Engineer: A histidine stands on one helix of our target, an Hpt domain-containing protein from Xanthomonadales. The binder is a 69-residue minibinder.

Target sequence: MNGVDSRLAELGARYQASLPIKRASVELAWQSLRAEASDPVRLESLQRVVHRIAGSAASYGYEEIGALASQVDEGLEALRHLDVARRNVASIDATLSALAPLFERLIDALARGCGPSPPIKRTH

Starting binder: SDDYDGFESAEDLRIIFMRHLEEFRRSGSEAMRERILRIYRNQLKRARSPEYRAIIRRFIRELEREPPQ

Predicted complex (target, then binder):
Amino acid sequence: MNGVDSRLAELGARYQASLPIKRASVELAWQSLRAEASDPVRLESLQRVVHRIAGSAASYGYEEIGALASQVDEGLEALRHLDVARRNVASIDATLSALAPLFERLIDALARGCGPSPPIKRTH
Amino acid sequence: SDDYDGFESAEDLRIIFMRHLEEFRRSGSEAMRERILRIYRNQLKRARSPEYRAIIRRFIRELEREPPQ
């Protein structure tokens, strides 16, 4: 295995090992935002974590994680752009509640932590 | 930082791109090219750093220009 192949294997292994940490970070930042839904710092912190997952996961072979993170990232971006008349606690809470199933799916996908899997044996 | 949207360095990006390029070269299929291009186009759509955007645009151009087989 040459030096480039070794570095690729190291990158893949490190990314796979980081998935439990990413799950914990998403979960913690999500819970933090739900506790204070109108806090722009907490929203920004959560979106930062999700945005980094959305930007990287598919390249490392985690397409489901990447797709879910992208949908969550888009939902958080929409929340940031709520107009001033709609930036009240009730509207923000409703938006976060609508995003909760996507967050649960993302957290579940991160928990499964599947890196590049062995070939799946399926009949065609 | 957030400069590379979850990648630690430009070197890491290049290493991963070289793997994708090799995957296309081995397959020779237009379907493989399009799957890989989708990854990088999605990254470009989300990228905010001019430096990062420039890197991703270069990868897209290189993959688009790579001859089949």

How do they meet?

Analyst: The structures are computed, and every shift in binding reflects a prediction, not a measurement. The binder's opening loop reaches the target's His51, its first helix lies against the target's Leu8, Leu11, Ser59 and Tyr60, and its second runs past the target's Gly55 and Ser70. Each variant is compared with the parent, the best design so far.

Engineer: Does tryptophan in place of Asp12, in the binder's first helix, make it bind less well?

Analyst: Yes, far less well, by prediction. Aspartate rests against the target's Leu11, whereas with tryptophan the binder cannot be placed reliably. The large ring may not fit, and the negative charge is gone.

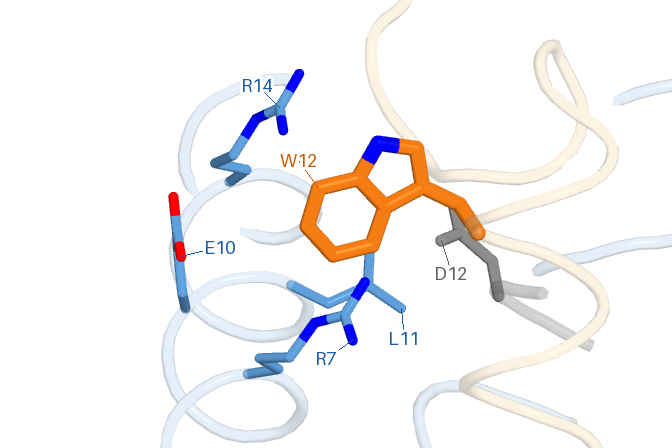
Tryptophan in place of Asp12 near Arg7, Leu11 and Arg14, with the old side chain gray, the new one orange and target residues blue. Here and below, any dashes link polar atoms that lie close in one sampled model; the text counts only contacts that most of the models share.

Engineer: Is glutamate in place of Asp12 likely to gain or lose affinity?

Analyst: It is predicted to gain. Glutamate keeps the contact with the target's Leu11 and adds a hydrogen bond to its Tyr60, presumably because the extra methylene extends the acid's reach. The binder's Lys45 also forms a salt bridge with the target's Glu74. This becomes the parent.

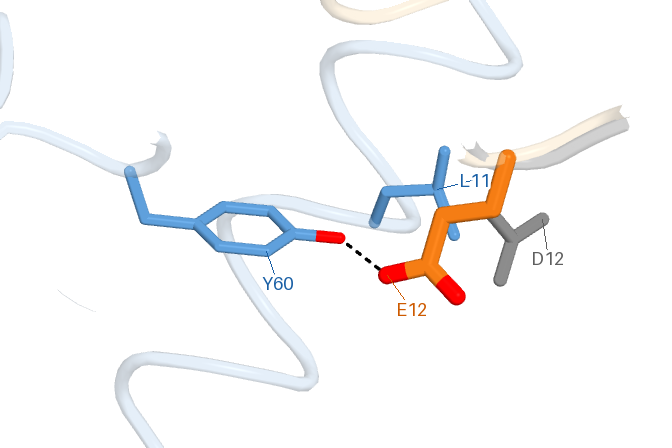
Glutamate in place of Asp12, with the target's Leu11 and Tyr60.

Engineer: With glutamate in place of Ile15 and tyrosine in place of Arg35, is binding tightened or loosened?

Analyst: Greatly loosened in the model, with no dependable complex. Ile15, in the first helix, nestles against the target's Arg7, Leu8 and Leu11, while Arg35, in the second, pairs with the target's Glu63. Putting charge against leucines or breaking that salt bridge could each be costly.

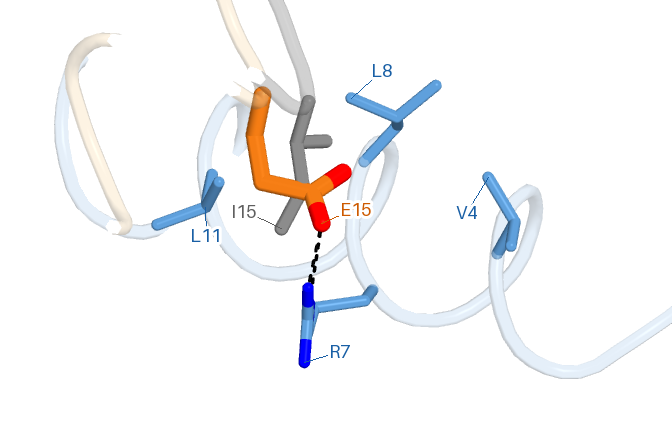
Glutamate in place of Ile15, with the target's Arg7, Leu8 and Leu11.

Engineer: Does threonine in place of both Phe7 and Ile39 favour or disfavour binding?

Analyst: It strongly disfavours predicted binding. The loop's Phe7 covers the target's Gly55, Ser56, Ser59 and Tyr60, but threonine only grazes the target's Arg14. Thr39, in the second helix, keeps isoleucine's contact with the target's Ala58 and adds Ser59. The binder shifts, and its Glu12 loses the bond to the target's Tyr60. Losing the broad ring is a plausible cause, though neither change is isolated.

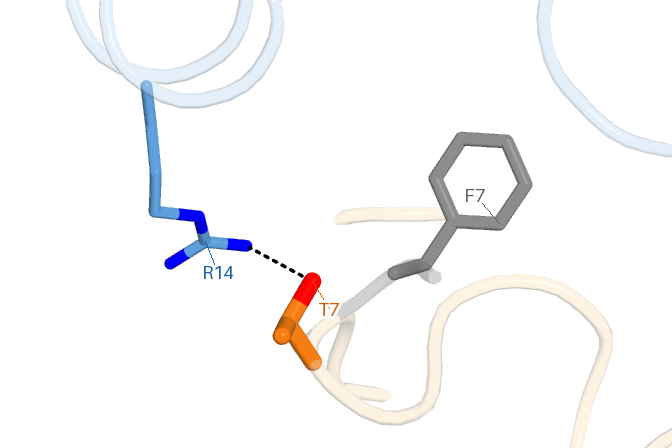
Threonine in place of Phe7 near the target's Arg14, with the old binder laid onto the new pose.

Engineer: Is serine in place of Asp5 bad news for binding?

Analyst: Yes, predicted binding suffers. This loop aspartate touches and hydrogen-bonds to the target's His51, while the shorter serine only brushes that residue, Arg52, Gly55 and Ser56. In this parent, nothing appears to make up for the lost bond.

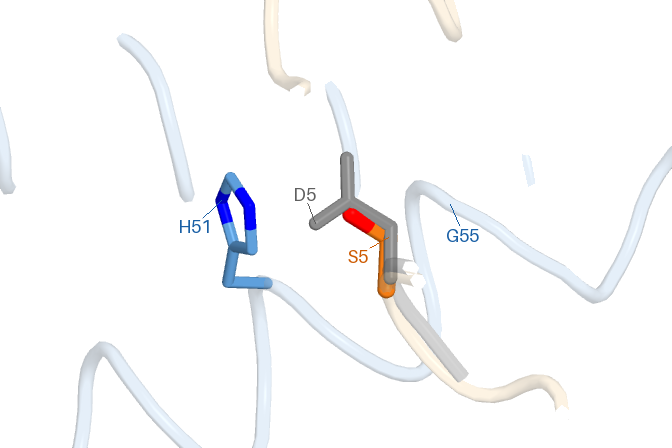
Serine in place of Asp5, with the target's His51 and Gly55.

Engineer: Would aspartate in place of Glu11 beat the parent?

Analyst: Probably not; they are predicted to be about even. Glu11, in the first helix, forms a salt bridge with the target's Arg7, while aspartate holds no lasting contact. That bridge seems dispensable, but the parent stays.

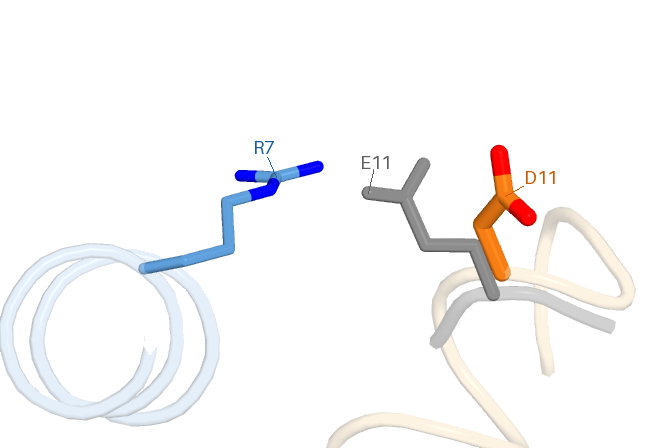
Aspartate in place of Glu11, with the target's Arg7.

Engineer: With asparagine in place of His20 and alanine in place of Gln43, does it bind less well?

Analyst: No, it is predicted to bind better. In the first helix, His20 leans on the target's Ser59, whereas asparagine's amide hydrogen-bonds to that residue's backbone. In the second, alanine gives up Gln43's hydrogen bonds to the target's Gly55 backbone and Ser59. The binder's Ile39 now meets that serine, Phe7 leaves it, and Lys45 loses its bridge. Smaller side chains may let the helices settle better, but the credit cannot be divided. Both changes enter the parent.

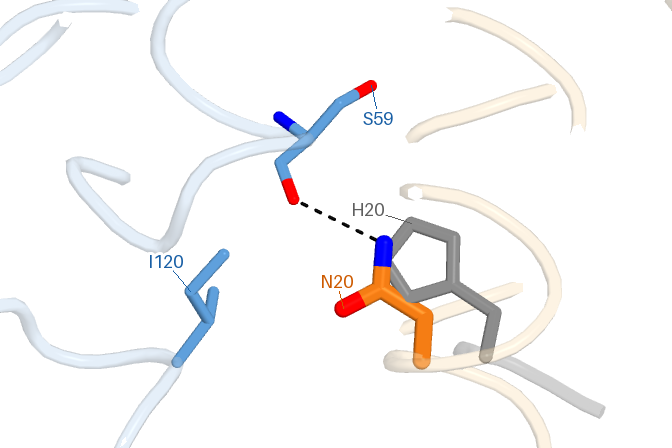
Asparagine in place of His20, with the target's Ser59 and Ile120.

Engineer: Assess asparagine in place of Glu8 together with threonine in place of Arg46.

Analyst: Likely a large loss of affinity, as the prediction finds no convincing arrangement. The loop's Glu8 pairs with the target's Arg52. Arg46, in the second helix, lies along the target's His51 and Ala54 and hydrogen-bonds to its Ser70. Asparagine lacks the charge and threonine the reach, so either could be responsible.

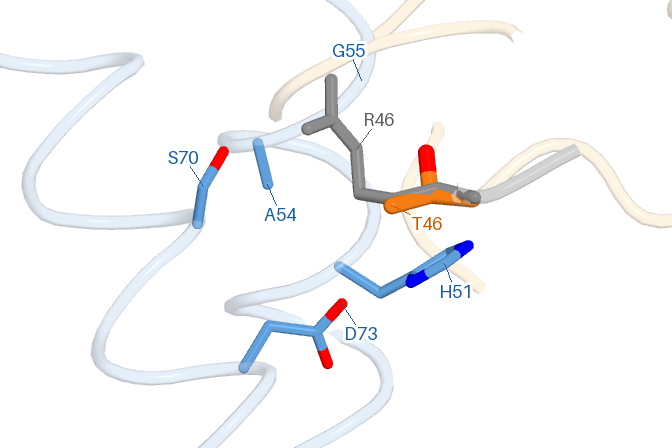
Threonine in place of Arg46 near the target's His51, Ala54 and Ser70, with the variant laid onto the earlier pose.

Engineer: Does glutamate in place of Tyr4 tighten or loosen binding?

Analyst: It loosens it greatly, by the look of the model. Neither residue holds a steady target contact from this loop position. The binder's Asp5 lets go of the target's His51, while its Arg46 gains a bridge to the target's Glu74. These contacts do not explain so large a drop.

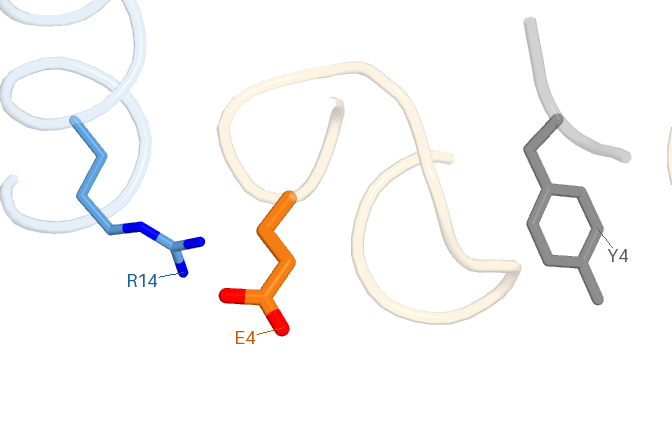
Glutamate in place of Tyr4 near the target's Arg14, with the old binder laid onto the new pose.

Engineer: Comment on methionine in place of Glu8.

Analyst: It heavily disfavours predicted binding, leaving the binder's position uncertain. Methionine has similar length but cannot form glutamate's salt bridge with the target's Arg52. This change stands alone, which suggests the loop needs an acid beside the target's arginines.

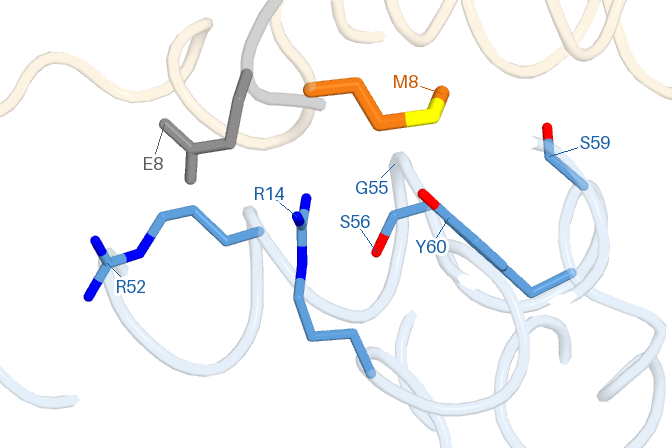
Methionine in place of Glu8, with the target's Arg14, Arg52 and Tyr60.

Engineer: Are glutamate in place of Arg19 and asparagine in place of Arg48 bad news?

Analyst: Yes, predicted binding suffers badly, and no trustworthy complex emerges. The binder's Arg19, in the first helix, lies against the target's Leu8, and its Arg48, in a loop, only skims the target's Glu77. Removing both positive charges might matter, as might the lost leucine contact.

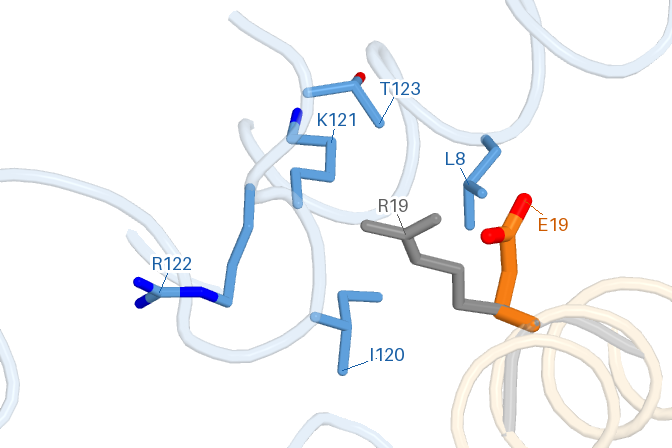
Glutamate in place of Arg19 near the target's Leu8, Lys121 and Arg122, with the variant laid onto the earlier pose.

Engineer: Would methionine in place of Glu12 beat the parent?

Analyst: Probably not; it is predicted to fall far short, without a reliable placement. In this parent, Glu12 touches the target's Leu11, bridges to its Arg14 and hydrogen-bonds to its Tyr60. Methionine could supply the nonpolar contact but is a poor substitute for the polar ones.

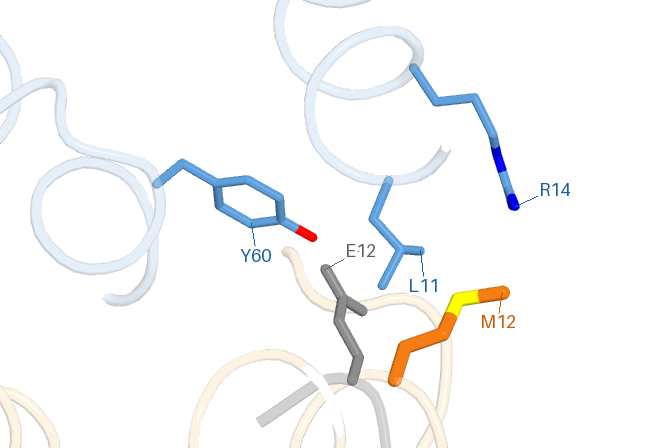
Methionine in place of Glu12, with the target's Leu11, Arg14 and Tyr60.

Engineer: Does the variant with phenylalanine in place of Glu12 bind less well?

Analyst: Yes, far less well in the prediction. The ring contacts the target's Leu8, Leu11, Ser59 and Tyr60, but glutamate's salt bridge and hydrogen bond vanish. The binder shifts, its Phe7 leaving the target's Tyr60 and its Asp5 leaving the target's His51. Nonpolar bulk apparently cannot replace the acid.

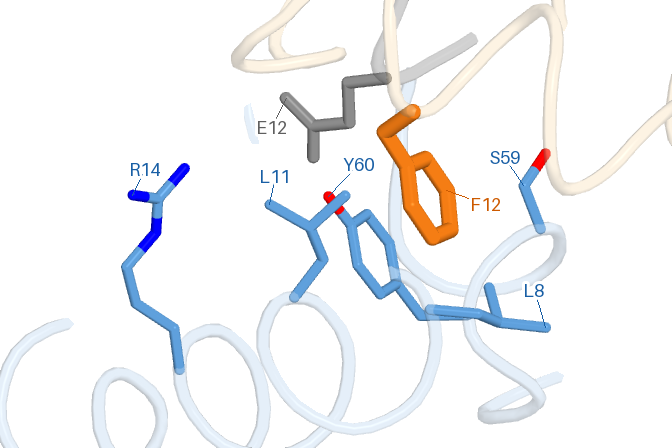
Phenylalanine in place of Glu12, with the target's Leu8, Leu11, Arg14, Ser59 and Tyr60.

Engineer: On the present parent, is serine in place of Asp5 likely to gain or lose affinity?

Analyst: It is predicted to gain. Serine again gives up the bond to the target's His51, and only brushes Arg52, Gly55 and Ser56. This time the binder's Tyr4 settles against the target's Arg48, Asn42 bonds to the target's Ala54 backbone, and Lys45 regains the target's Glu74, though Glu8 loses its bridge to the target's Arg52. With Asn20 and Ala43 present, the binder may be free to make compensating contacts. Serine joins the parent.

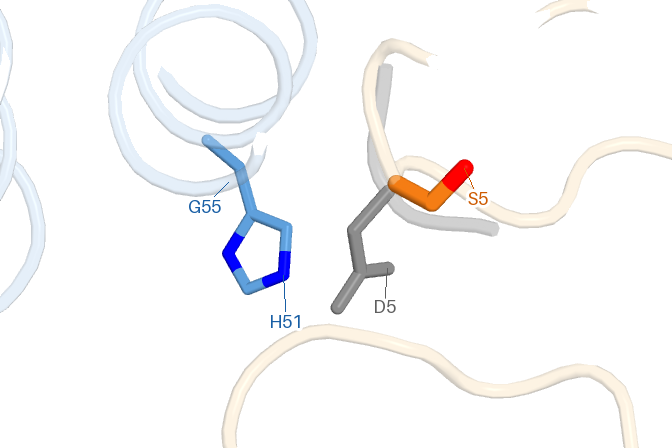
Serine in place of Asp5, with the target's His51 and Gly55.

Engineer: With lysine in place of Arg35, is binding tightened or loosened?

Analyst: Seemingly neither, in the model. Lysine keeps the salt bridge with the target's Glu63 and also rests against it, so either positive side chain appears to serve. The parent keeps arginine.

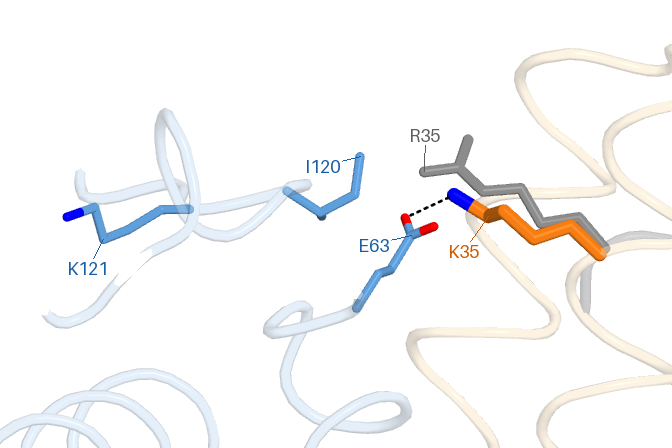
Lysine in place of Arg35, with the target's Glu63, Ile120 and Lys121.

Engineer: Does aspartate in place of both Ser5 and Glu12 favour or disfavour binding?

Analyst: It strongly disfavours predicted binding. Asp5 bridges to the target's Lys22 and meets its Arg52. Asp12 keeps the target's Leu11 but trades the Tyr60 bond for a bridge to the target's Arg7. The binder shifts, losing its Tyr4 contact with the target's Arg48 and its Arg46 bond to the target's Ser70. Both changes undo earlier gains, and the new bridges apparently cannot compensate.

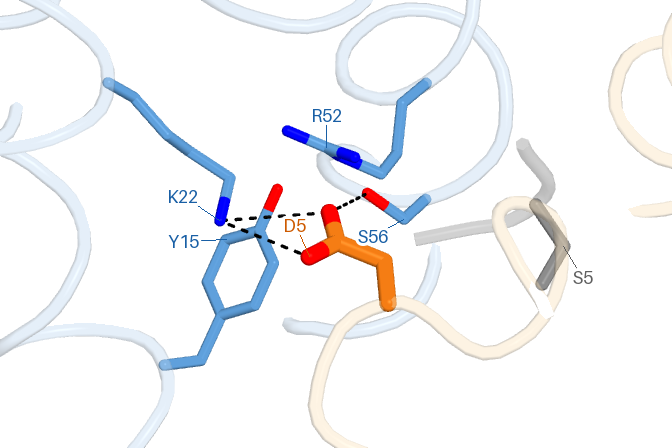
Aspartate in place of Ser5 near the target's Lys22 and Arg52, with the old binder laid onto the new pose.

Engineer: Which design is best overall?

Analyst: The one carrying Ser5, Glu12, Asn20 and Ala43. It is predicted to bind far better than the start, with a confidently modelled interface.

Final binder: SDDYSGFESAEELRIIFMRNLEEFRRSGSEAMRERILRIYRNALKRARSPEYRAIIRRFIRELEREPPQ

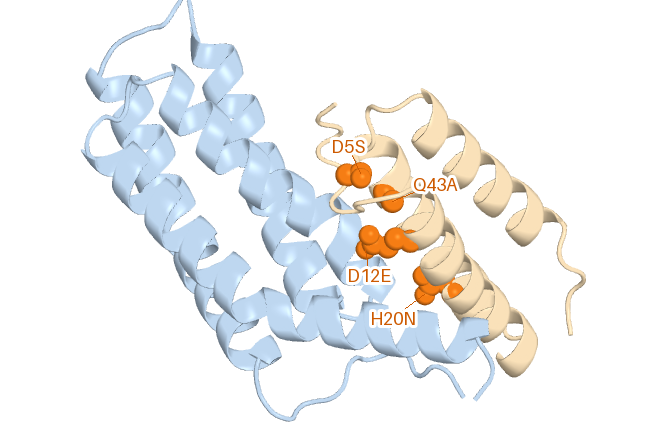
The final complex, target pale blue and binder pale orange, with side chains that differ from the start as orange spheres.

Engineer: What does this target want from a binder?

Analyst: The predictions favour glutamate at binder position 12, long enough to reach the target's Tyr60, an acid at 8 near the target's Arg14 and Arg52, and tyrosine at 4, which ends up against the target's Arg48 and His51.

The binder's Phe7, Ile15 and Ile16 cover the patch around the target's Leu11 and Tyr60. Its Arg19 meets the target's Leu8, and its Arg46 stretches from the target's His51 to Asp73 and Glu74. None of these is changed alone, so their individual worth is less certain.

Asn20 and Ala43 are favoured together, and Ser5 only alongside them. Position 35 accepts arginine or lysine opposite the target's Glu63, and position 11 either acid. The predictions argue against nonpolar side chains at 12, methionine at 8 and glutamate at 4, and against trusting new contacts that come with the binder slipping out of position.